Side-chain substitutions in a minibinder against a DUF1460 protein

The target is a DUF1460 domain-containing protein from a Bacteroidales bacterium, and the sequence used may be a single domain of it. Its binding site consists mostly of loops, bordered by helices, and mixes aromatic and aliphatic side chains with charged ones. All structures and binding outcomes described here were computed by a model, not measured.

Target sequence: MFRSLLIITLFLSALLSSSCRAEMTEDECIVLDILQRSQQNNWTSAHRIDSLADYFLETPYVAATLESEDGEENLVINLRELDCMTFVENVLALHRMLQEKEAHHYTQARCLQRFPEILENIRYRDGKRGDYSSRLHYTSEWIRNNSSKAYVKEISSLYSDSIYRVHLDFMSTHPQLYKALTLHPDLVAKISAIETSMEGYQLSYIPKEELSRYEKDIPSGRIVAIVGSTPGLDFAHLGFTYRKDGCLHLLHASSSGKKVMLSSGSLSDYLSDIKRFKGIVLLEVL

Starting binder, 65 residues: MSVKLSPEIQKKVEEFKEELKKRGVSPENIDEFFEEKLKYVKEESLTEEELFEMFLEIMAHVQNQ

Predicted starting complex, target first:
């Protein structure tokens, strides 16, 4: 079985990718397959996000992939099962890896080492993984932290004068809903301090009622962070802009659709159909 | 303190309770959470539909953290 599968895999991989071996994890094979496809299809920097997001179409939506049974924080590599945040984080990490000059010269081992390093740098405050509180749980802090790393840049201000003011307290006032906080209640004070540190943080945003005015001008391949309605939370959903046949869609890991998919209508139609969604913050991927 | 919800919304509330149980939230903590949030409907600060929308947003955040 193992040797027969390896032989078949290597033969097919010689036609599409020579990088995958049977002893590798599926996630490792995906990373190397993406590297090879980027070169073979000449993914340009201008269209790389669209190409990466395209690669993940139909990938199953699975929640709680970052959650551990003991509440300990480990770097999770899972390109097979995505939620809205892990979809955006993994695409951003792959984009950052493929932009490195040395990527054309990476050995398989170097490539497989480098991707997790970049993902950790995106997912954790200042790129330093520690306990559960070191993960960027709130999208507003994720935006602030990754902006300071020059990985993203808020660009809603190019379109709208509207301001979203952050107020966070939900996790520290509902720790019983979060497994890691139940198992490690000493972390609740750390979460509360983080929430307080975000008080008054401001982002330009586009109210959903204005969005149709700008859709023709909004480019593909930008991160969309969707403003929610629950007091003490910030963003309710994430995805990418994706232009197809002149229409600007949301491309996202959809819980209701159970997979990574395009919205059936435009981004503005999608937001209009969901009462809890108030508008978007738009981020350029750098 | 009982709040009467439409049958459709009550069914969806029970689905959220089951999801919290699957995540390991104790029955007591589930009851406290929903009692607290149902006060918004009793006090007429939210409609039933708005409360349900809030639960959807909360569950998505909880599941993804």
């Amino acid at each position: 079985m193992f040797r027969s599968l390896l032989i078949i895999t290597l033969f097919l991989s010689a036609l599409l990718s020579s990088s995958c071996r049977a002893e590798m994890t599926e996630d490792e094979c995906i990373v190397l397959d993406i590297l090879q496809r980027s070169q073979q299809n000449n993914w340009t920097s201008a269209h790389r996000i669209d190409s990466l997001a395209d690669y993940f179409l139909e990938t199953p939506y699975v929640a709680a992939t970052l959650e551990s049974e003991d509440g300990e924080e480990n770097l999770v590599i899972n390109l097979r099962e995505l939620d809205c945040m892990t979809f955006v984080e993994n695409v951003l990490a792959l984009h950052r890896m493929l932009q490195e000059k040395e990527a054309h010269h990476y050995t398989q081992a170097r490539c497989l080492q480098r991707f997790p390093e970049i993902l950790e740098n995106i997912r954790y405050r200042d790129g330093k993984r520690g306990d559960y509180s070191s993960r960027l749980h709130y999208t507003s802090e994720w935006i602030r932290n990754n902006s300071s790393k020059a990985y993203v840049k808020e660009i809603s201000s190019l379109y709208s004068d509207s301001i979203y003011r952050v107020h966070l307290d939900f996790m520290s006032t509902h720790p019983q809903l979060y497994k890691a906080l139940t198992l490690h209640p000493d972390l609740v004070a750390k979460i509360s301090a983080i929430e307080t540190s975000m008080e008054g943080y401001q982002l330009s945003y586009i109210p959903k009622e204005e969005l149709s005015r700008y859709e023709k001008d909004i480019p593909s391949g930008r991160i969309v962070a969707i403003v929610g309605s629950t007091p003490g939370l910030d963003f309710a959903h994430l995805g990418f802009t994706y232009r197809k046949d002149g229409c600007l869609h949301l491309l996202h890991a959809s819980s209701s659709g159970k997979k990574v998919m395009l919205s059936s209508g435009s981004l503005s139609d999608y937001l209009s159909d969901i009462k809890r969604f108030k508008g978007i913050v738009l981020l350029e991927v750098l | 303190m009982s709040v009467k919800l439409s049958p459709e919304i009550q069914k969806k509330v029970e689905e959220f309770k089951e999801e919290l149980k699957k995540r390991g939230v104790s029955p007591e903590n589930i009851d406290e959470f929903f009692e607290e949030k149902l006060k918004y409907v009793k006090e007429e600060s939210l409609t039933e539909e708005e409360l349900f929308e809030m639960f959807l947003e909360i569950m998505a955040h909880v599941q993804n953290q």

The binder's third helix supplied most of the starting interface, lying against target residues Phe170, Tyr178, Thr230, Leu233 and Arg276, while the binder's C-terminal end reached target Tyr61, Asp83 and His137. The first two helices met target Glu67, His174, Gln176 and Leu177. Each mutant was made from the baseline, meaning the best design so far, and compared with it. Substitutions always refer to the binder.

1. The L20W and N64D mutant was built from the starting design and was predicted to be the weaker binder. In helix 1, Trp20 rested against target Leu177 as Leu20 had. At the end of helix 3, Asp64 kept Asn64's hydrogen bond to target Tyr61 but placed a negative charge beside target Asp83. Repulsion between the carboxylates is a plausible cause, though the tryptophan may have contributed.

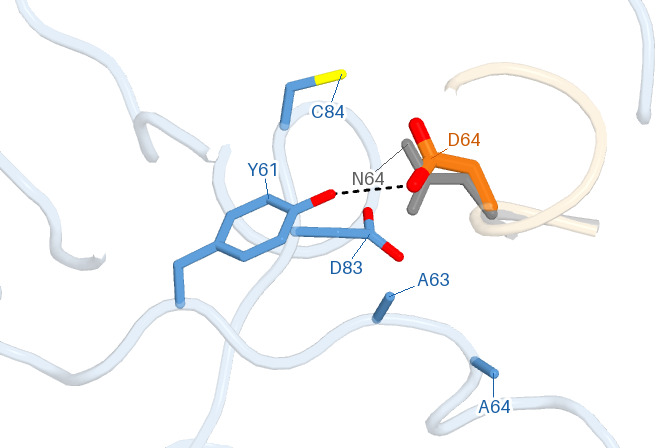
N64D near target Tyr61, Asp83 and Cys84, with the old side chain in gray, the new one in orange and target residues in blue. Here and below, any dashes link polar atoms that lie close in one sampled model; a bond that most other predictions lack is treated as absent in the text.

2. Predicted affinity following F33L and I58L turned out lower. In helix 2, Phe33 had covered target His174 and Leu177, whereas Leu33 reached only Leu177. In helix 3, Leu58 kept the contacts of Ile58 with target Phe170 and Thr230, but neighboring Met54 lost touch with Thr230. Either change in shape could have loosened the fit.

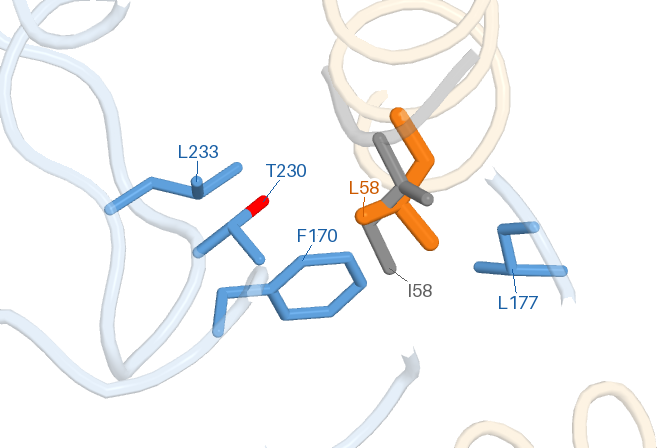
I58L among target Phe170, Leu177, Thr230 and Leu233.

3. When N29E and H61E were introduced, modelled binding declined sharply. Binder Asn29 had lain against target Gln176. Binder His61 had nestled among target Met171, Tyr178 and Leu233, hydrogen-bonding to the tyrosine. The mutant could not be placed reliably, so its contacts are unknown, but a carboxylate would be expected to suit those largely nonpolar surroundings poorly.

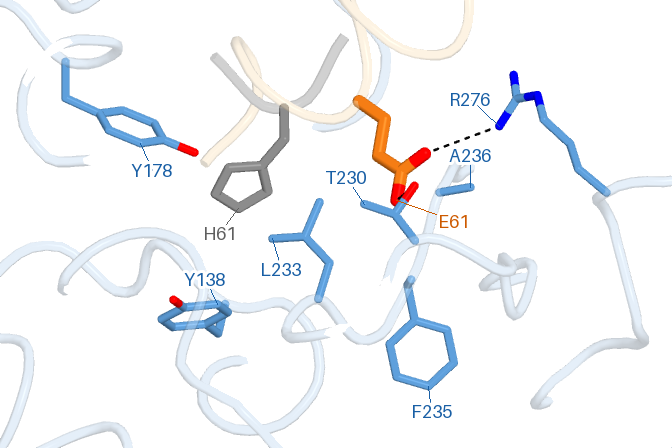
H61E with target residues including Tyr178, Thr230 and Leu233.

4. By the model's reckoning, the K37F and H61M mutant was a much weaker binder than the baseline. In helix 2, Phe37 gave up Lys37's hydrogen bond to target His174 and found no lasting partner. Met61 touched target Tyr138 and Leu233 but lost Met171 and Tyr178, hydrogen bond included. This suggests that hydrophobic bulk alone could not replace the histidine's polar ring.

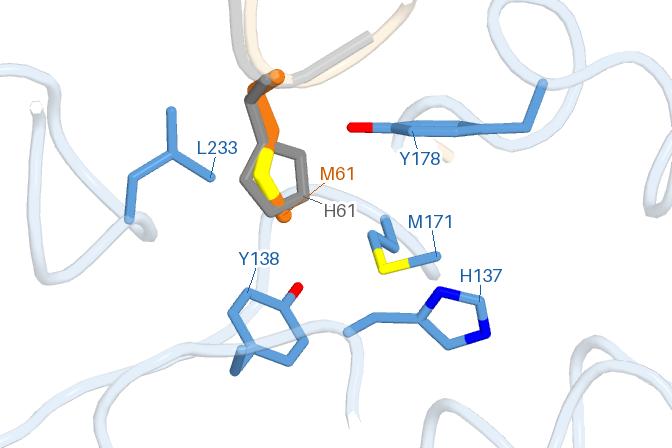
H61M among target His137, Tyr138, Met171, Tyr178 and Leu233.

5. Binding was evaluated for F33H and L56Y, which hurt it severely in the prediction. The more polar His33 kept target Leu177 but lost His174. In helix 3, Leu56 had leaned on target Arg276, which Tyr56 only grazed. Packing thinned in both places, so the loss could not be assigned to either alone.

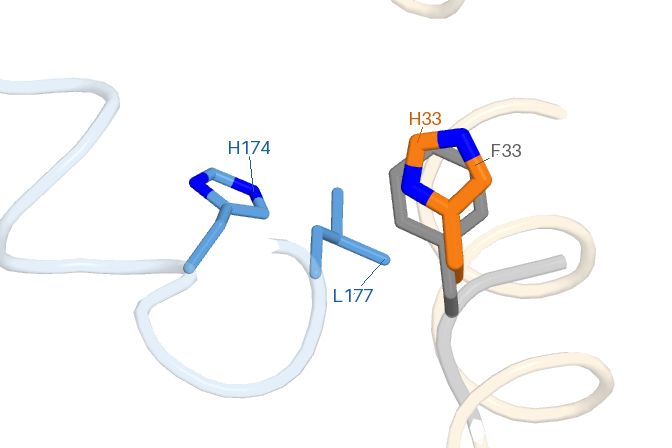
F33H beside target His174 and Leu177.

6. With N29T and F33I, the binder was predicted to perform like the baseline, and the pair was not kept. Thr29 still met target Gln176, and Ile33 retained both His174 and Leu177, so an aromatic ring appeared dispensable at position 33. Binder Lys37 lost its hydrogen bond to target His174 while binder Glu36 gained one, and binder Tyr40 reached target Pro231. The new Glu36 and Tyr40 contacts had also appeared in mutants 1 and 2, so they did not by themselves signal a gain.

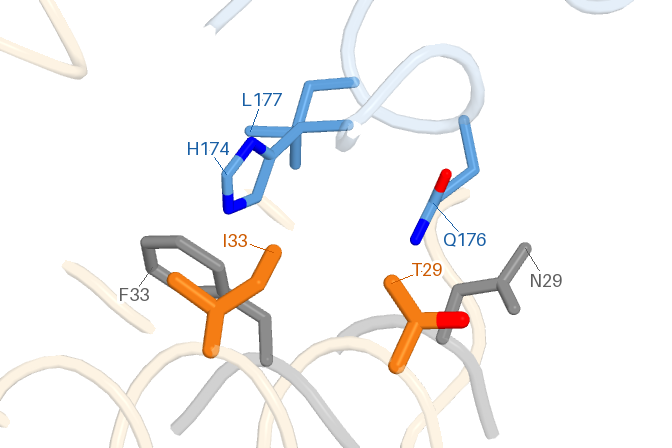
F33I and N29T beside target His174, Gln176 and Leu177.

7. The R23W and L56V mutant was modelled as neither stronger nor weaker, and the baseline stood. In helix 1, Arg23's salt bridge to target Glu67 gave way to Trp23 packing against Ala64 and Glu67 and hydrogen-bonding to the backbone of Leu177. The shorter Val56 no longer held target Arg276, and binder Leu20 and Gln63 lost their packing on target Leu177 and Ala63, respectively. Gains and losses may have cancelled.

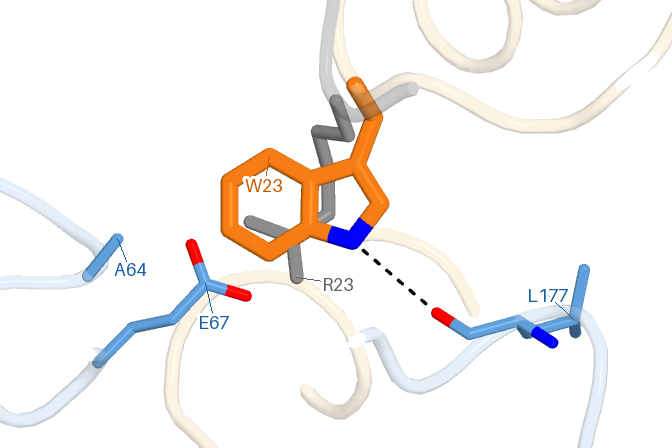
R23W with target Ala64, Glu67 and Leu177.

8. Computed affinity after E57T and H61Y was far lower. Glu57, in helix 3, had hydrogen-bonded to the backbone of target Ser229 and Thr230 and to the Thr230 side chain, while packing against Gly228 and Ala236. No dependable binding mode emerged for the mutant. Threonine is shorter and uncharged, and tyrosine is larger than histidine, so either could have spoiled the fit.

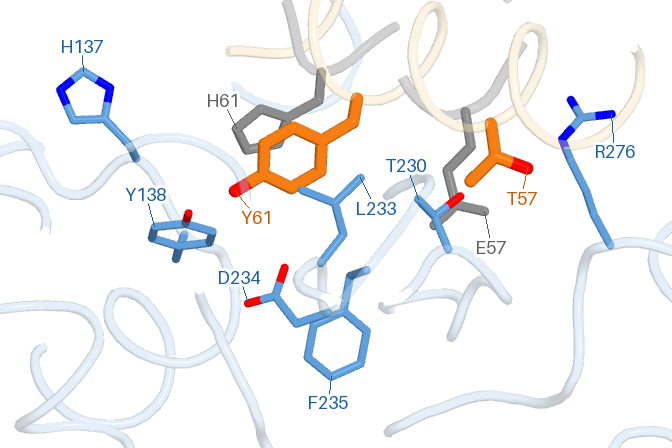
H61Y and E57T with target residues including Tyr138, Thr230, Leu233 and Arg276.

9. When E57L and V62W were introduced, predicted binding fell steeply. The mutant's position on the target was uncertain. Leucine cannot accept the hydrogen bonds that Glu57 did, and tryptophan may have been too large for the spot where binder Val62 had packed against target Leu177 and Tyr178.

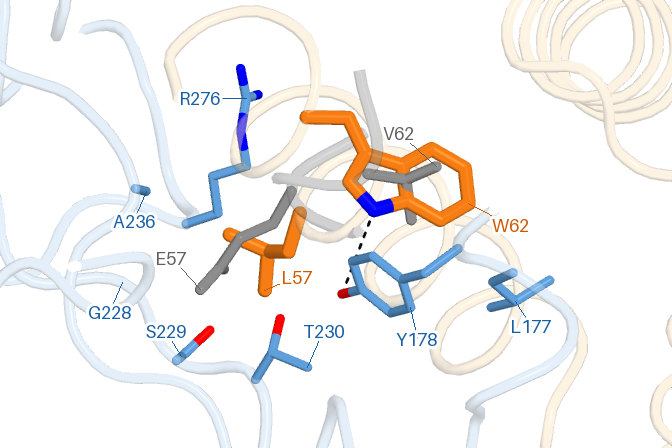
E57L and V62W with target residues including Leu177, Tyr178, Ser229 and Thr230.

10. The model judged the L56W and N64D mutant a weaker binder than the baseline. Trp56 left target Arg276 and merely brushed Ser255. Asp64 again kept the hydrogen bond to target Tyr61 while sitting close to the like charge of Asp83. A second loss with a different partner strengthened the case against aspartate here, without isolating it.

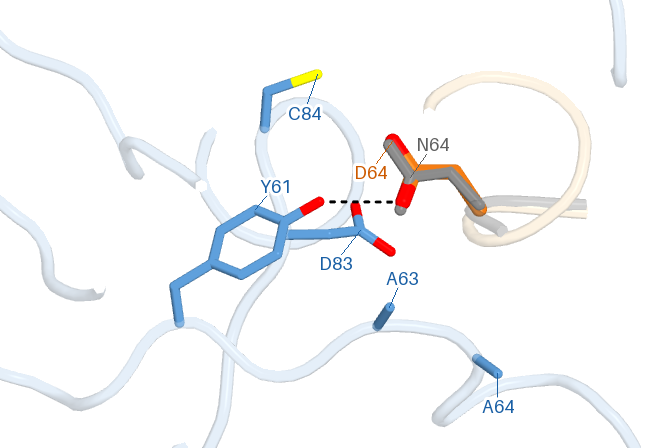
N64D with target Tyr61, Ala63, Ala64, Asp83 and Cys84.

11. F33S and H61L were evaluated together and greatly hurt modelled binding. The model settled on no trustworthy arrangement for the pair of proteins. Serine offers little surface to cover target His174 and Leu177, and leucine cannot hydrogen-bond to target Tyr178. Both are reasonable explanations, inferred from the baseline's contacts.

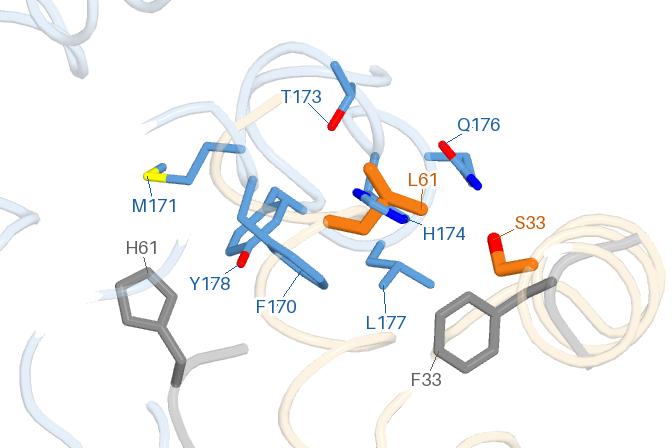
H61L and F33S, laid onto the earlier design's pose, near target Met171, His174, Leu177 and Tyr178.

12. Carrying R23K and N64Y, the binder was predicted to underperform the baseline. Lys23 preserved the salt bridge to target Glu67. Tyr64 packed against target Asp83 and Cys84 but lost the hydrogen bond to Tyr61, making it the likelier culprit. Taken with the aspartate mutants, this suggested that position 64 prefers a small, neutral hydrogen-bonding group.

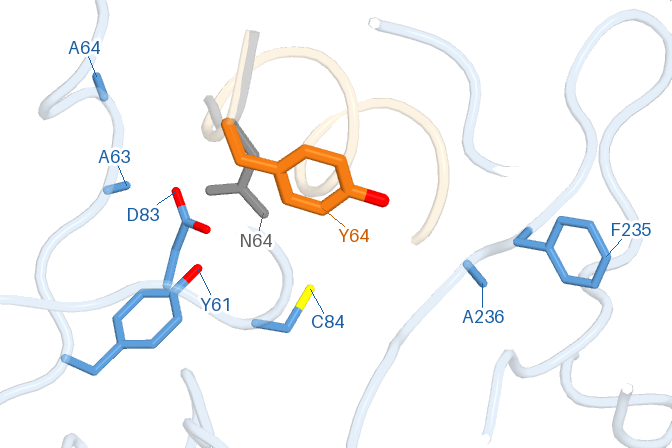
N64Y with target residues including Tyr61, Asp83 and Cys84.

13. The E53P and V62S mutant came out of the prediction as by far the weaker binder. Pro53 still touched target Arg276 but lacked Glu53's salt bridge to it, and proline can also distort a helix. Ser62 remained against target Leu177 and Tyr178, offering them a smaller, polar side chain. New contacts elsewhere, including a salt bridge from binder Glu49 to target Lys275, did not make up the difference.

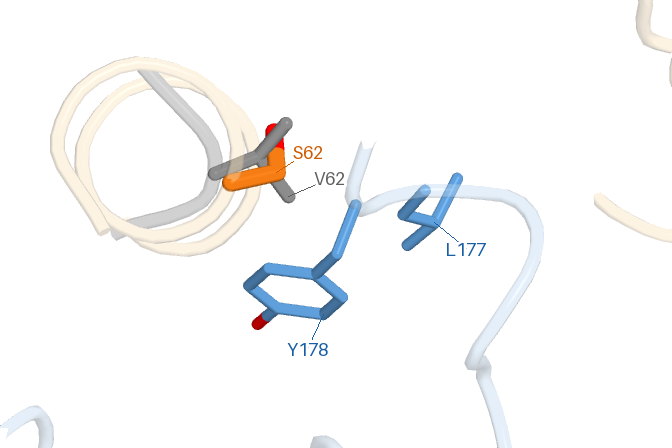
V62S beside target Leu177 and Tyr178.

14. Expected affinity following E57R and I58A was much lower. The mutant had no reliable placement from which to read contacts. Arginine reversed the charge at a position that had accepted hydrogen bonds from the target backbone, and alanine removed most of the side chain that had met target Phe170 and Thr230.

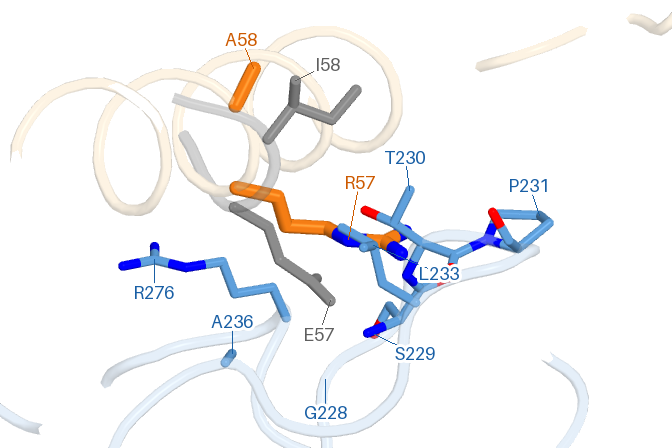
E57R and I58A, laid onto the earlier design's pose, near target Gly228, Ser229, Thr230 and Arg276.

15. With E53K and E57S introduced, computed binding dropped heavily. Lys53 lay against target Lys275 and Arg276, putting a positive charge where a salt bridge had been. Ser57 hydrogen-bonded to target Thr230 and Arg276 but lost the glutamate's bonds to the loop backbone. Both charge and reach probably mattered, although the substitutions were not tested separately.

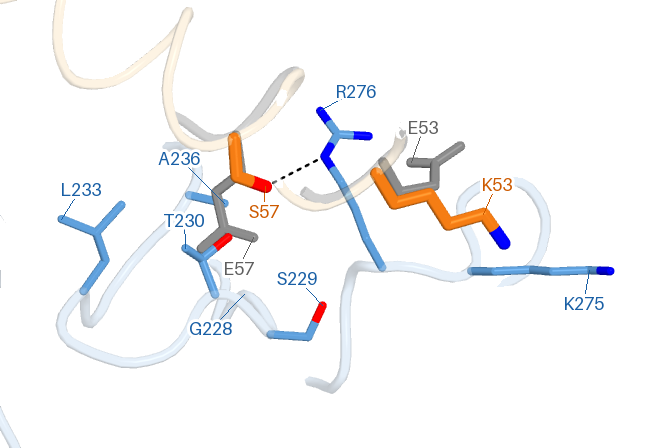
E57S and E53K with target residues including Ser229, Thr230, Lys275 and Arg276.

16. By the model's estimate, the N29H and L56K mutant was a stronger binder, and it became the new baseline. His29 packed against target Gln176 as Asn29 had, while Lys56 gave up Leu56's contact with target Arg276 and made no stable replacement. Binder Glu36 and Tyr40 engaged target His174 and Pro231, but they had done so in weaker mutants too. The contacts did not explain the gain, and neither substitution could be credited alone.

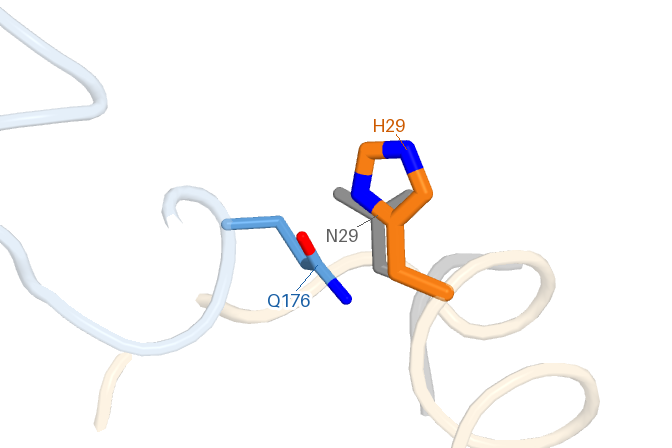
N29H beside target Gln176.

17. Binding was evaluated for V41A and K42A on the baseline carrying N29H and L56K; they helped predicted binding and were kept. Neither of these helix 2 positions made steady contact with the target before or after. Elsewhere, binder Leu46 reached target Arg276, Glu53 hydrogen-bonded to the backbone of target Lys275, and Glu57 packed against target Leu233, while Gln65 lost its packing on target Tyr178. The effect was probably indirect: alanine favors helices and may have let the binder's helices settle differently.

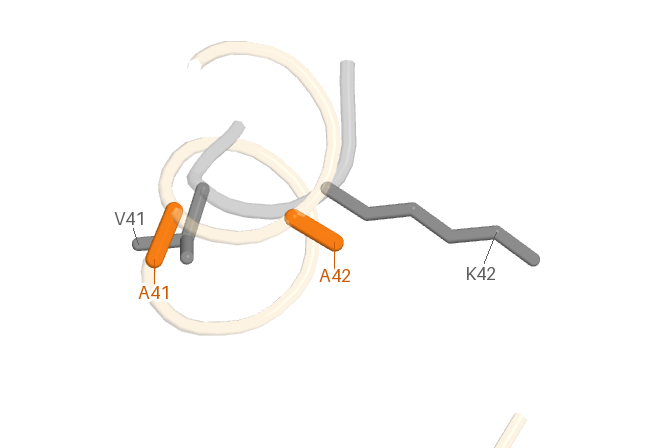
V41A and K42A, with no target residue close enough to be drawn.

The best design overall was mutant 17, which carried N29H, V41A, K42A and L56K. It was predicted to bind far better than the starting design, and its interface was modelled with confidence.

Final sequence: MSVKLSPEIQKKVEEFKEELKKRGVSPEHIDEFFEEKLKYAAEESLTEEELFEMFKEIMAHVQNQ

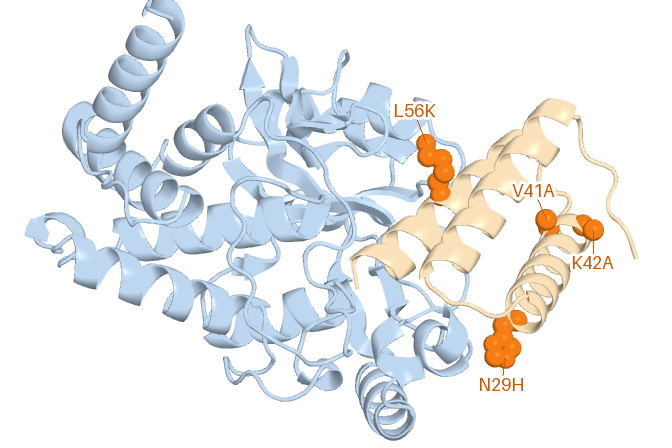
The whole final complex, with the target in pale blue, the binder in pale orange and the side chains that differ from the start as orange spheres.

For this target, the predictions favor preserving the face of binder helix 3: glutamate at 57 to hydrogen-bond with target Thr230, and histidine at 61 to fit among target Met171, Tyr178 and Leu233. Every mutant that replaced either fared far worse, though always alongside a second substitution. They also favor glutamate at 53 beside the target's positive Lys275 and Arg276, isoleucine at 58 against target Phe170 and Thr230, valine at 62 against target Leu177 and Tyr178, and neutral asparagine at 64 between target Tyr61 and Asp83. In helix 2, position 33 appears to need a hydrophobic side chain that reaches both target His174 and Leu177, as phenylalanine and isoleucine did.

The predictions argue against an acid or a bulky ring at 64, proline or a positive charge at 53, aromatic residues at 56, and a much larger or more polar side chain at 62. They favor making changes at the rim and away from the target, as with histidine at 29, lysine at 56 and alanines at 41 and 42, while leaving the central contacts in place.